Mutating a minibinder against a NirD/YgiW/YdeI family stress tolerance protein

The binder covered a protruding loop and the neighboring, largely acidic strands of its target, a NirD/YgiW/YdeI family stress tolerance protein from Alphaproteobacteria. All structures and outcomes here came from computation, not from experiment.

Target sequence: MKTRFFVTAAMVLAATGAYAQYTGPSAEKVAGSVKEILAKPVDDQKVVLQGSLVKHVKNDRYIFADSTGQIQVEIDTEDFPAGMKVSDKSRVEIVGEVEKHLMGDPEIDVDTVRML

Starting binder: EEEEEVLLEIEVRDPEGRRKATFTVFRRGDDLYLRARLVKKNEEGVITVFEGELEATEEMLELLKSYKKQPDPKKAFKRVMREMENLEEYFNQ

This is the structural model for those sequences.
Amino acid sequence: MKTRFFVTAAMVLAATGAYAQYTGPSAEKVAGSVKEILAKPVDDQKVVLQGSLVKHVKNDRYIFADSTGQIQVEIDTEDFPAGMKVSDKSRVEIVGEVEKHLMGDPEIDVDTVRML
Amino acid sequence: EEEEEVLLEIEVRDPEGRRKATFTVFRRGDDLYLRARLVKKNEEGVITVFEGELEATEEMLELLKSYKKQPDPKKAFKRVMREMENLEEYFNQ
């Protein structure tokens, strides 16, 4: 006697019916500008921003700027595009999360950097 | 004179075990306080790198509680050490 489970059939059907068709509002909030983040920072809030890394501060920390403001970001070396040089003239998209601190201004913990 | 009610204590160690960071949030009277302590082990023993106390906010308490929810201990240690560095700068001014 084998223990056998068709555990995926019902889940596939539900995902196809409910999630594939949903086009209404989402409770998940992704911040789209520096100004939005600084006005009301929410720890771990997802961010997707387009702008430039205008300055290297120290170690893995940079200043990111878009048309609405500037914010410090933390980018591990391996998260930069491989084989490409990123300068203050490069337009980039960064994806990451807001990181609140006990003291000081919020930052972004960057997961990916993409050249635009 | 006033008793301290500990509300939260967080202790993290770096992966190599050379450093230990402790945050303690406690109430003294109607006010919240944060005590931070960083120790480092070297060839001569254990030394206190930094220790300090400041008035805290409920927002700080909630942020520190969230560090316990981080399932990746390396990320938790990185977050805690960044906060410890910020506090060390604050107290050394």

The target loop ran through K100, H101, L102 and M103. The 93-residue binder met it mainly with two helices, gathering F23, M60, L63, L64 and L87 around target L102. From the second helix, binder K78, R79 and R82 reached the target's acidic side chains. Each step mutated the best design so far and was compared with it.

Step 1. P73->E replaced a proline in the binder's second helix that had no steady contact with the target. Predicted binding improved, and the mutation was carried forward. The glutamate made no steady contact either, but binder K75 and R79 gained salt bridges to target D44. Removing the proline may have let the helix settle more favorably.

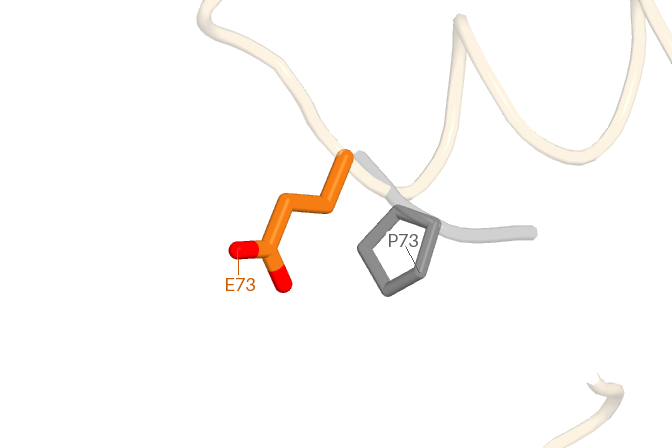
P73->E, with no target residue near enough to draw; close-ups show old side chains in gray, new ones in orange and target residues in blue. In every panel, a dashed line is a polar contact in that particular model; the text follows the consensus of the predictions, so the two can differ.

Step 2. E83->N changed a second-helix residue that lay against target H101 and L102, hydrogen bonding to the histidine and to the L102 backbone. Predicted binding was essentially unchanged, so the glutamate stayed. In a shifted pose, asparagine lost the bond to H101 but kept the packing and the backbone bond, suggesting that the negative charge was dispensable.

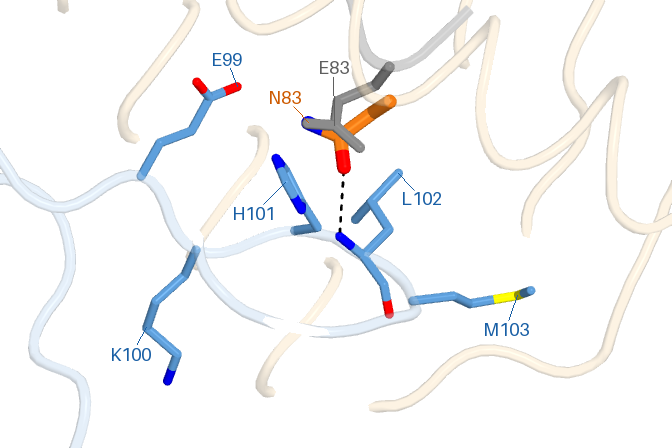
E83->N beside target residues E99 to M103.

Step 3. M60->I put a branched side chain in the first helix, where methionine rested on target L102. This was a poorer predicted binder. Isoleucine only grazed L102, and the salt bridges to target D44 disappeared. The longer, more flexible methionine probably reached the leucine more easily.

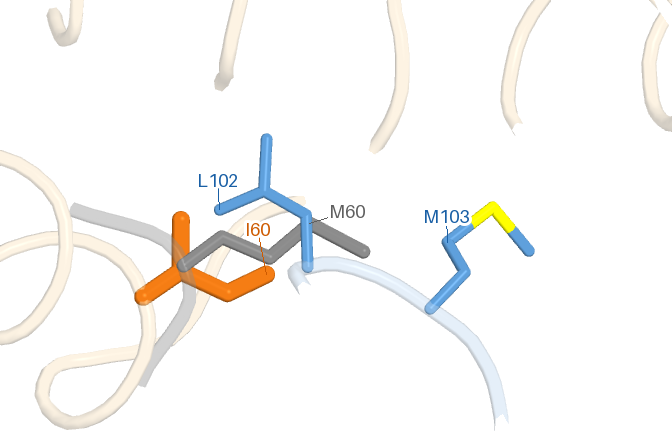
M60->I with target L102 and M103.

Step 4. E83->F exchanged the glutamate bonded to target H101 and the L102 backbone for an aromatic ring. The variant was far less likely to bind, by the model, and could not be placed reliably on the target. There were thus no contacts to inspect, but phenylalanine is bulky and cannot make those hydrogen bonds.

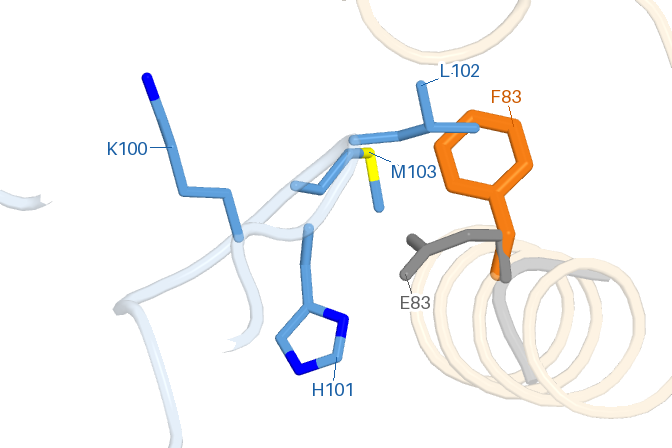
E83->F laid onto the earlier pose, beside target K100 to M103.

Step 5. E83->G removed that same side chain from against target H101 and L102. The modelled interaction got weaker. Glycine hardly met L102, and although the binder shifted and found other hydrogen bonds to the loop backbone, these apparently did not compensate. Glycine also tends to destabilize helices.

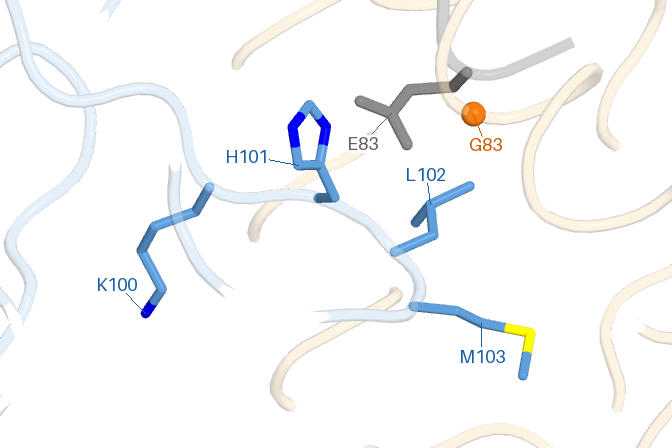
E83->G with target K100 to M103.

Step 6. L63->I altered a first-helix leucine that touched target D43, K100, H101 and L102. Predicted binding was reduced. The pose moved, and isoleucine retained only the contact with L102. Branching nearer the backbone seemed to fit this space less well, despite the identical size.

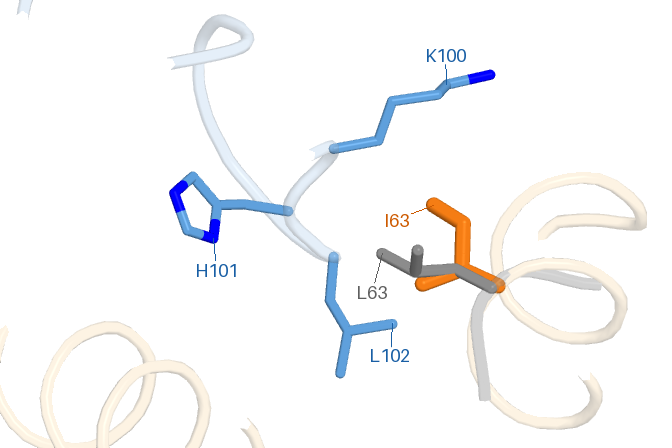
L63->I with target K100, H101 and L102, the old binder laid onto the new pose.

Step 7. L63->Y placed a larger residue where leucine lay between target D43 and the loop. The result was a much poorer predicted binder, with no dependable docking arrangement. Together with step 6, this suggested a snug site sensitive to both shape and size.

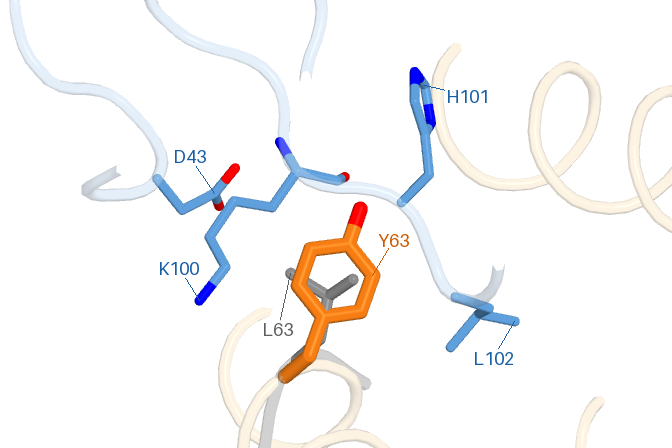
L63->Y laid onto the earlier pose, with target D43, K100, H101 and L102.

Step 8. Y67->L replaced a first-helix tyrosine that only brushed target K100. By the model, the binder became less likely to bind. Leucine made no steady contact, the pose shifted, and the salt bridges to target D44 were lost. The tyrosine may have helped position the binder, though its own faint contact hardly explained the result.

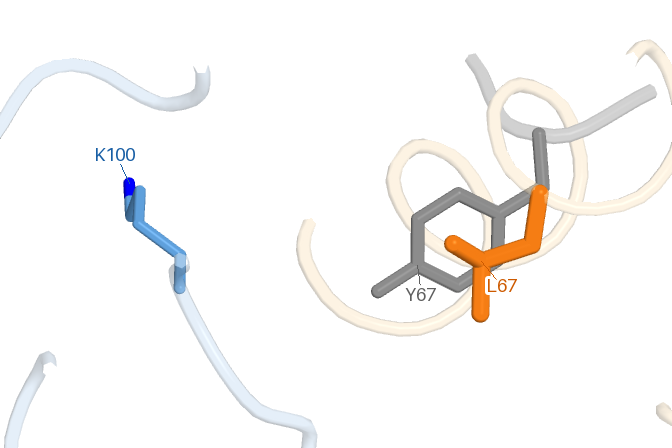
Y67->L near target K100.

Step 9. E83->R reversed the charge of the residue hydrogen bonded to target H101 and the L102 backbone. The modelled interaction weakened. Arginine paired with target D43 and still touched L102, but those hydrogen bonds were gone, and in the shifted pose binder R79 lost target E99. Across the variants at position 83, a modest polar side chain able to bond to the L102 backbone looked the best fit.

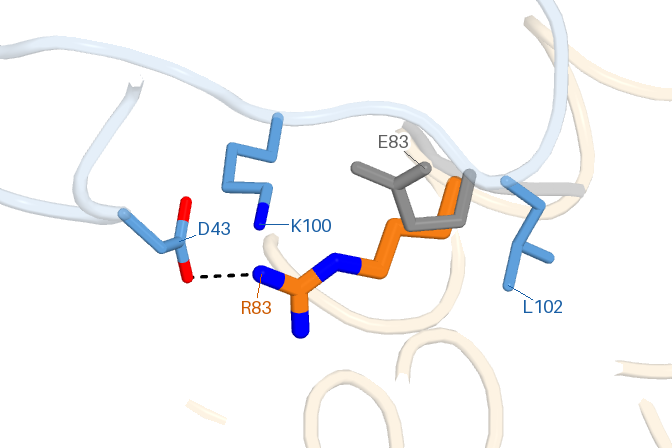
E83->R with target D43, K100 and L102, the old binder laid onto the new pose.

Step 10. R82->W changed a second-helix arginine that lay on target H101 and formed salt bridges with target E74 and E107, despite the like charge of target R61 nearby. Predicted binding fell. Tryptophan packed against R61, H101 and E107 and hydrogen bonded to E107, but the binder shifted. The added packing probably could not replace the ion pairs.

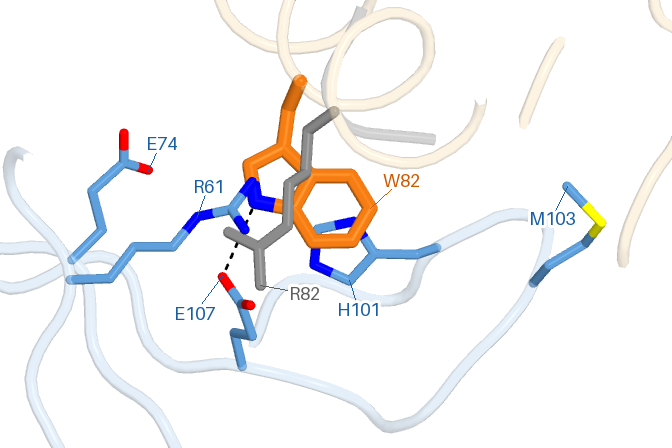
R82->W with target R61, E74, H101, M103 and E107, the old binder laid onto the new pose.

Step 11. K68->A, E83->N and N86->I came together. Binder K68, in the first helix, had no steady contact, E83 held target H101 and L102, and N86, in the second helix, skimmed target R61 and H101. The variant was a far better predicted binder and became the best design so far. I86 packed on target H101 and M103, N83 kept the bond to the L102 backbone, and A68 just reached target A9. The shifted pose also paired binder R79 with target D109, binder E85 with target R61, and binder Y67 with the K100 backbone. Hydrophobic packing at position 86 was a plausible contributor, since E83->N alone had been neutral, but neither of the other mutations was tested singly.

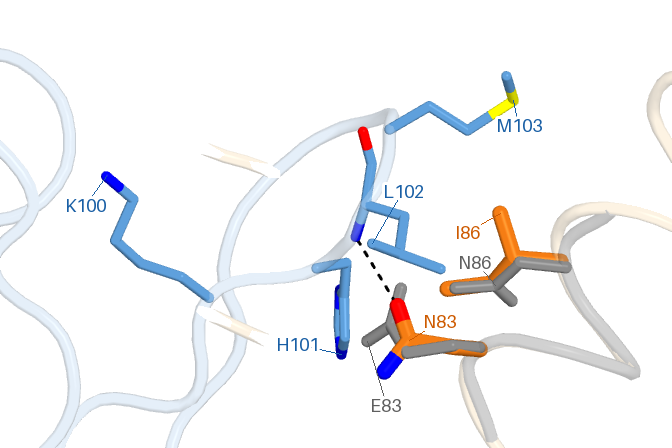
E83->N and N86->I with target K100 to M103, the old binder laid onto the new pose.

Step 12. L54->M altered a strand residue in marginal contact with target M103. The modelled interaction stayed about the same, and the mutation was not kept. Methionine had no steady contact, and binder I86 lost its packing on M103, a caution against resting the previous gain on that contact alone.

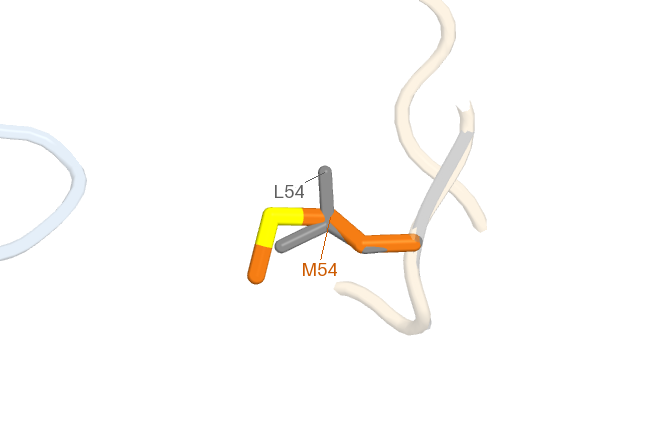
L54->M, the old binder laid onto the new pose, with no target residue near enough to draw.

Step 13. I10->V, R13->E and A21->G changed strand residues that had no steady contact with the target. Predicted binding hardly moved, and none was retained. Only E13 came near the target, brushing F5 and F6, so these positions probably lay outside the main interface.

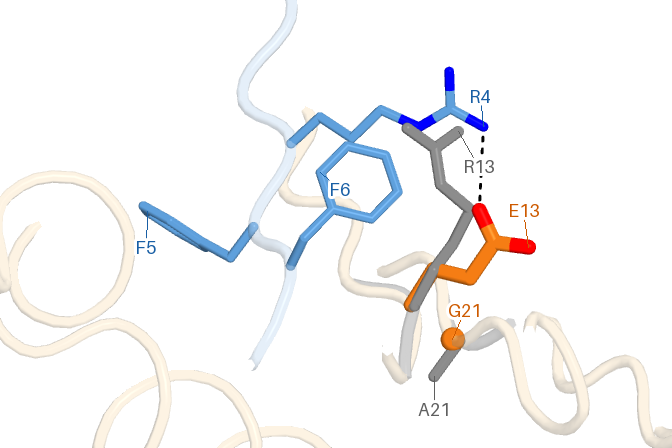
R13->E and A21->G with target R4, F5 and F6, the old binder laid onto the new pose.

Step 14. R13->I, K65->R and K74->N were combined; of the old binder residues, only K65 in the first helix had a steady contact, with target M11. The variant was about as likely to bind, by the model, and was set aside. In a shifted pose, I13 grazed target V7, T8 and A9, while R65 and N74 made no steady contact. The M11 contact therefore seemed to matter little.

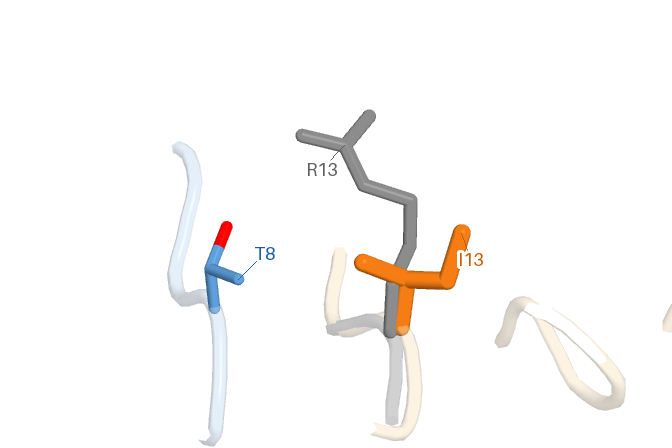
R13->I near target T8, the old binder laid onto the new pose.

Step 15. F23->Y, A76->S and I86->K were made together. Binder F23 had rested on target L102 and I86 on target H101 and M103, while A76 had no steady contact. The modelled interaction became much weaker. Y23 still met L102 and S76 stayed clear of the target, but K86 kept only H101. Binder R82 and E85 lost their packing and salt bridge, respectively, with target R61. A lysine near that arginine may have been unfavorable, as may a hydroxyl beside L102, but the effects could not be separated.

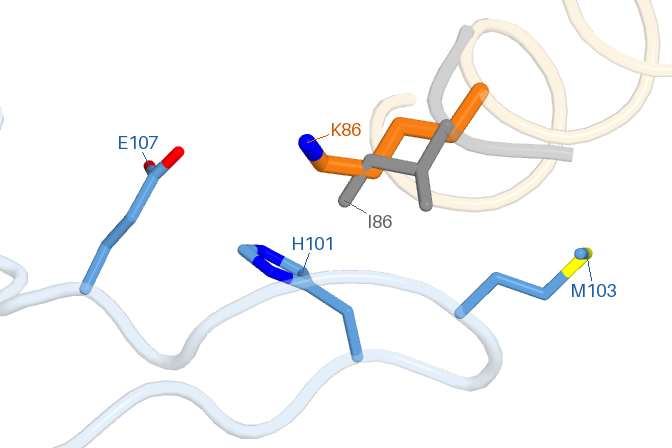
I86->K with target H101, M103 and E107.

Step 16. R79->E reversed the charge of a second-helix arginine that formed salt bridges with target D43, D44, E99 and D109. This made a poorer predicted binder. Glutamate still lay against E99, but now with like charges facing and none of those salt bridges. The acidic cluster appeared to call for a positive partner.

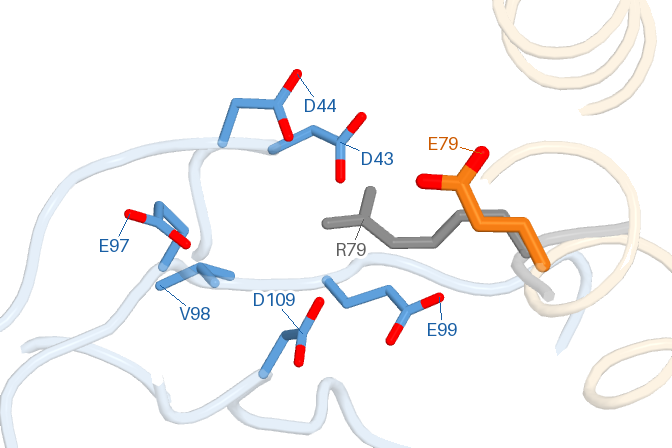
R79->E with target D43, D44, E97, V98, E99 and D109.

Step 17. I10->M, P15->Y and F77->L changed strand, loop and helix residues, none in steady contact with the target. Predicted binding was much as before, and the mutations were not adopted. Y15 packed on target F6, while M10 and L77 brushed target V7 and F5, respectively. The pose shifted and binder Y67 lost its bond to the K100 backbone, so small gains and losses may have cancelled.

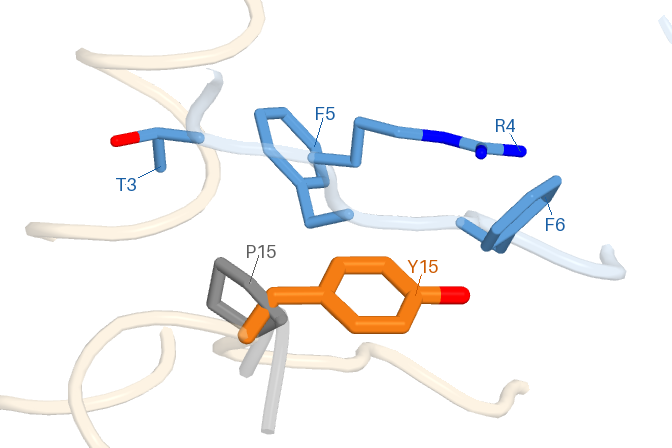
P15->Y with target T3, R4, F5 and F6.

Step 18. R82->Q took the charge from the arginine that packed on target R61 and H101 and paired with E107. Predicted binding was sharply reduced. Glutamine only skimmed target R61, E74, E99 and H101, and binder E85 lost its salt bridge to R61. It apparently supplied neither arginine's charge nor the packing that tryptophan had offered in an earlier design.

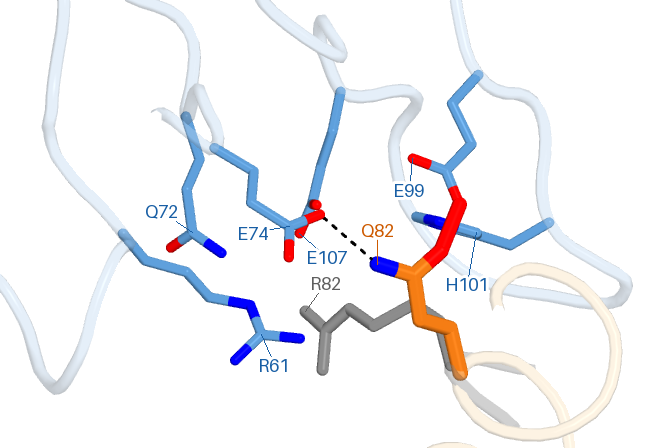
R82->Q with target R61, Q72, E74, E99, H101 and E107.

The best design overall came from step 11. It carried P73->E, K68->A, E83->N and N86->I and was a far better predicted binder than the start, with a confidently modelled interface.

Final binder: EEEEEVLLEIEVRDPEGRRKATFTVFRRGDDLYLRARLVKKNEEGVITVFEGELEATEEMLELLKSYAKQPDEKKAFKRVMRNMEILEEYFNQ

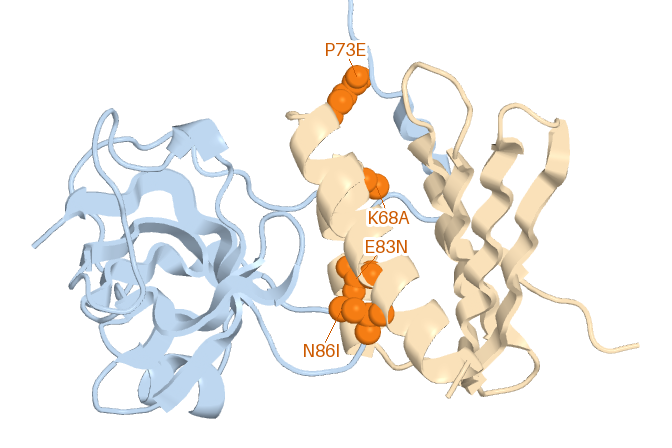
The whole final complex, with the target in pale blue, the binder in pale orange and the side chains that differ from the start as orange spheres.

The predictions favored a close hydrophobic fit around target L102, supplied by binder F23, M60, L63, L64 and L87, with methionine preferred at 60 and leucine at 63. Binder position 83 suited asparagine or glutamate, hydrogen bonded to the L102 backbone. Isoleucine at 86 covered target H101 and M103, though its benefit was seen only in combination. The target's acidic surface favored arginines at binder positions 79 and 82, flanked by the salt bridges of K75, K78 and E85. Tyrosine was preferred to leucine at 67, and glutamate to proline at 73. The changes to avoid, by the model, were isoleucine at 60 or 63, aromatic bulk at 63 or 83, glycine or arginine at 83, and loss of the positive charge at 79 or 82. Extra contacts with the target's N-terminal segment brought no clear predicted gain.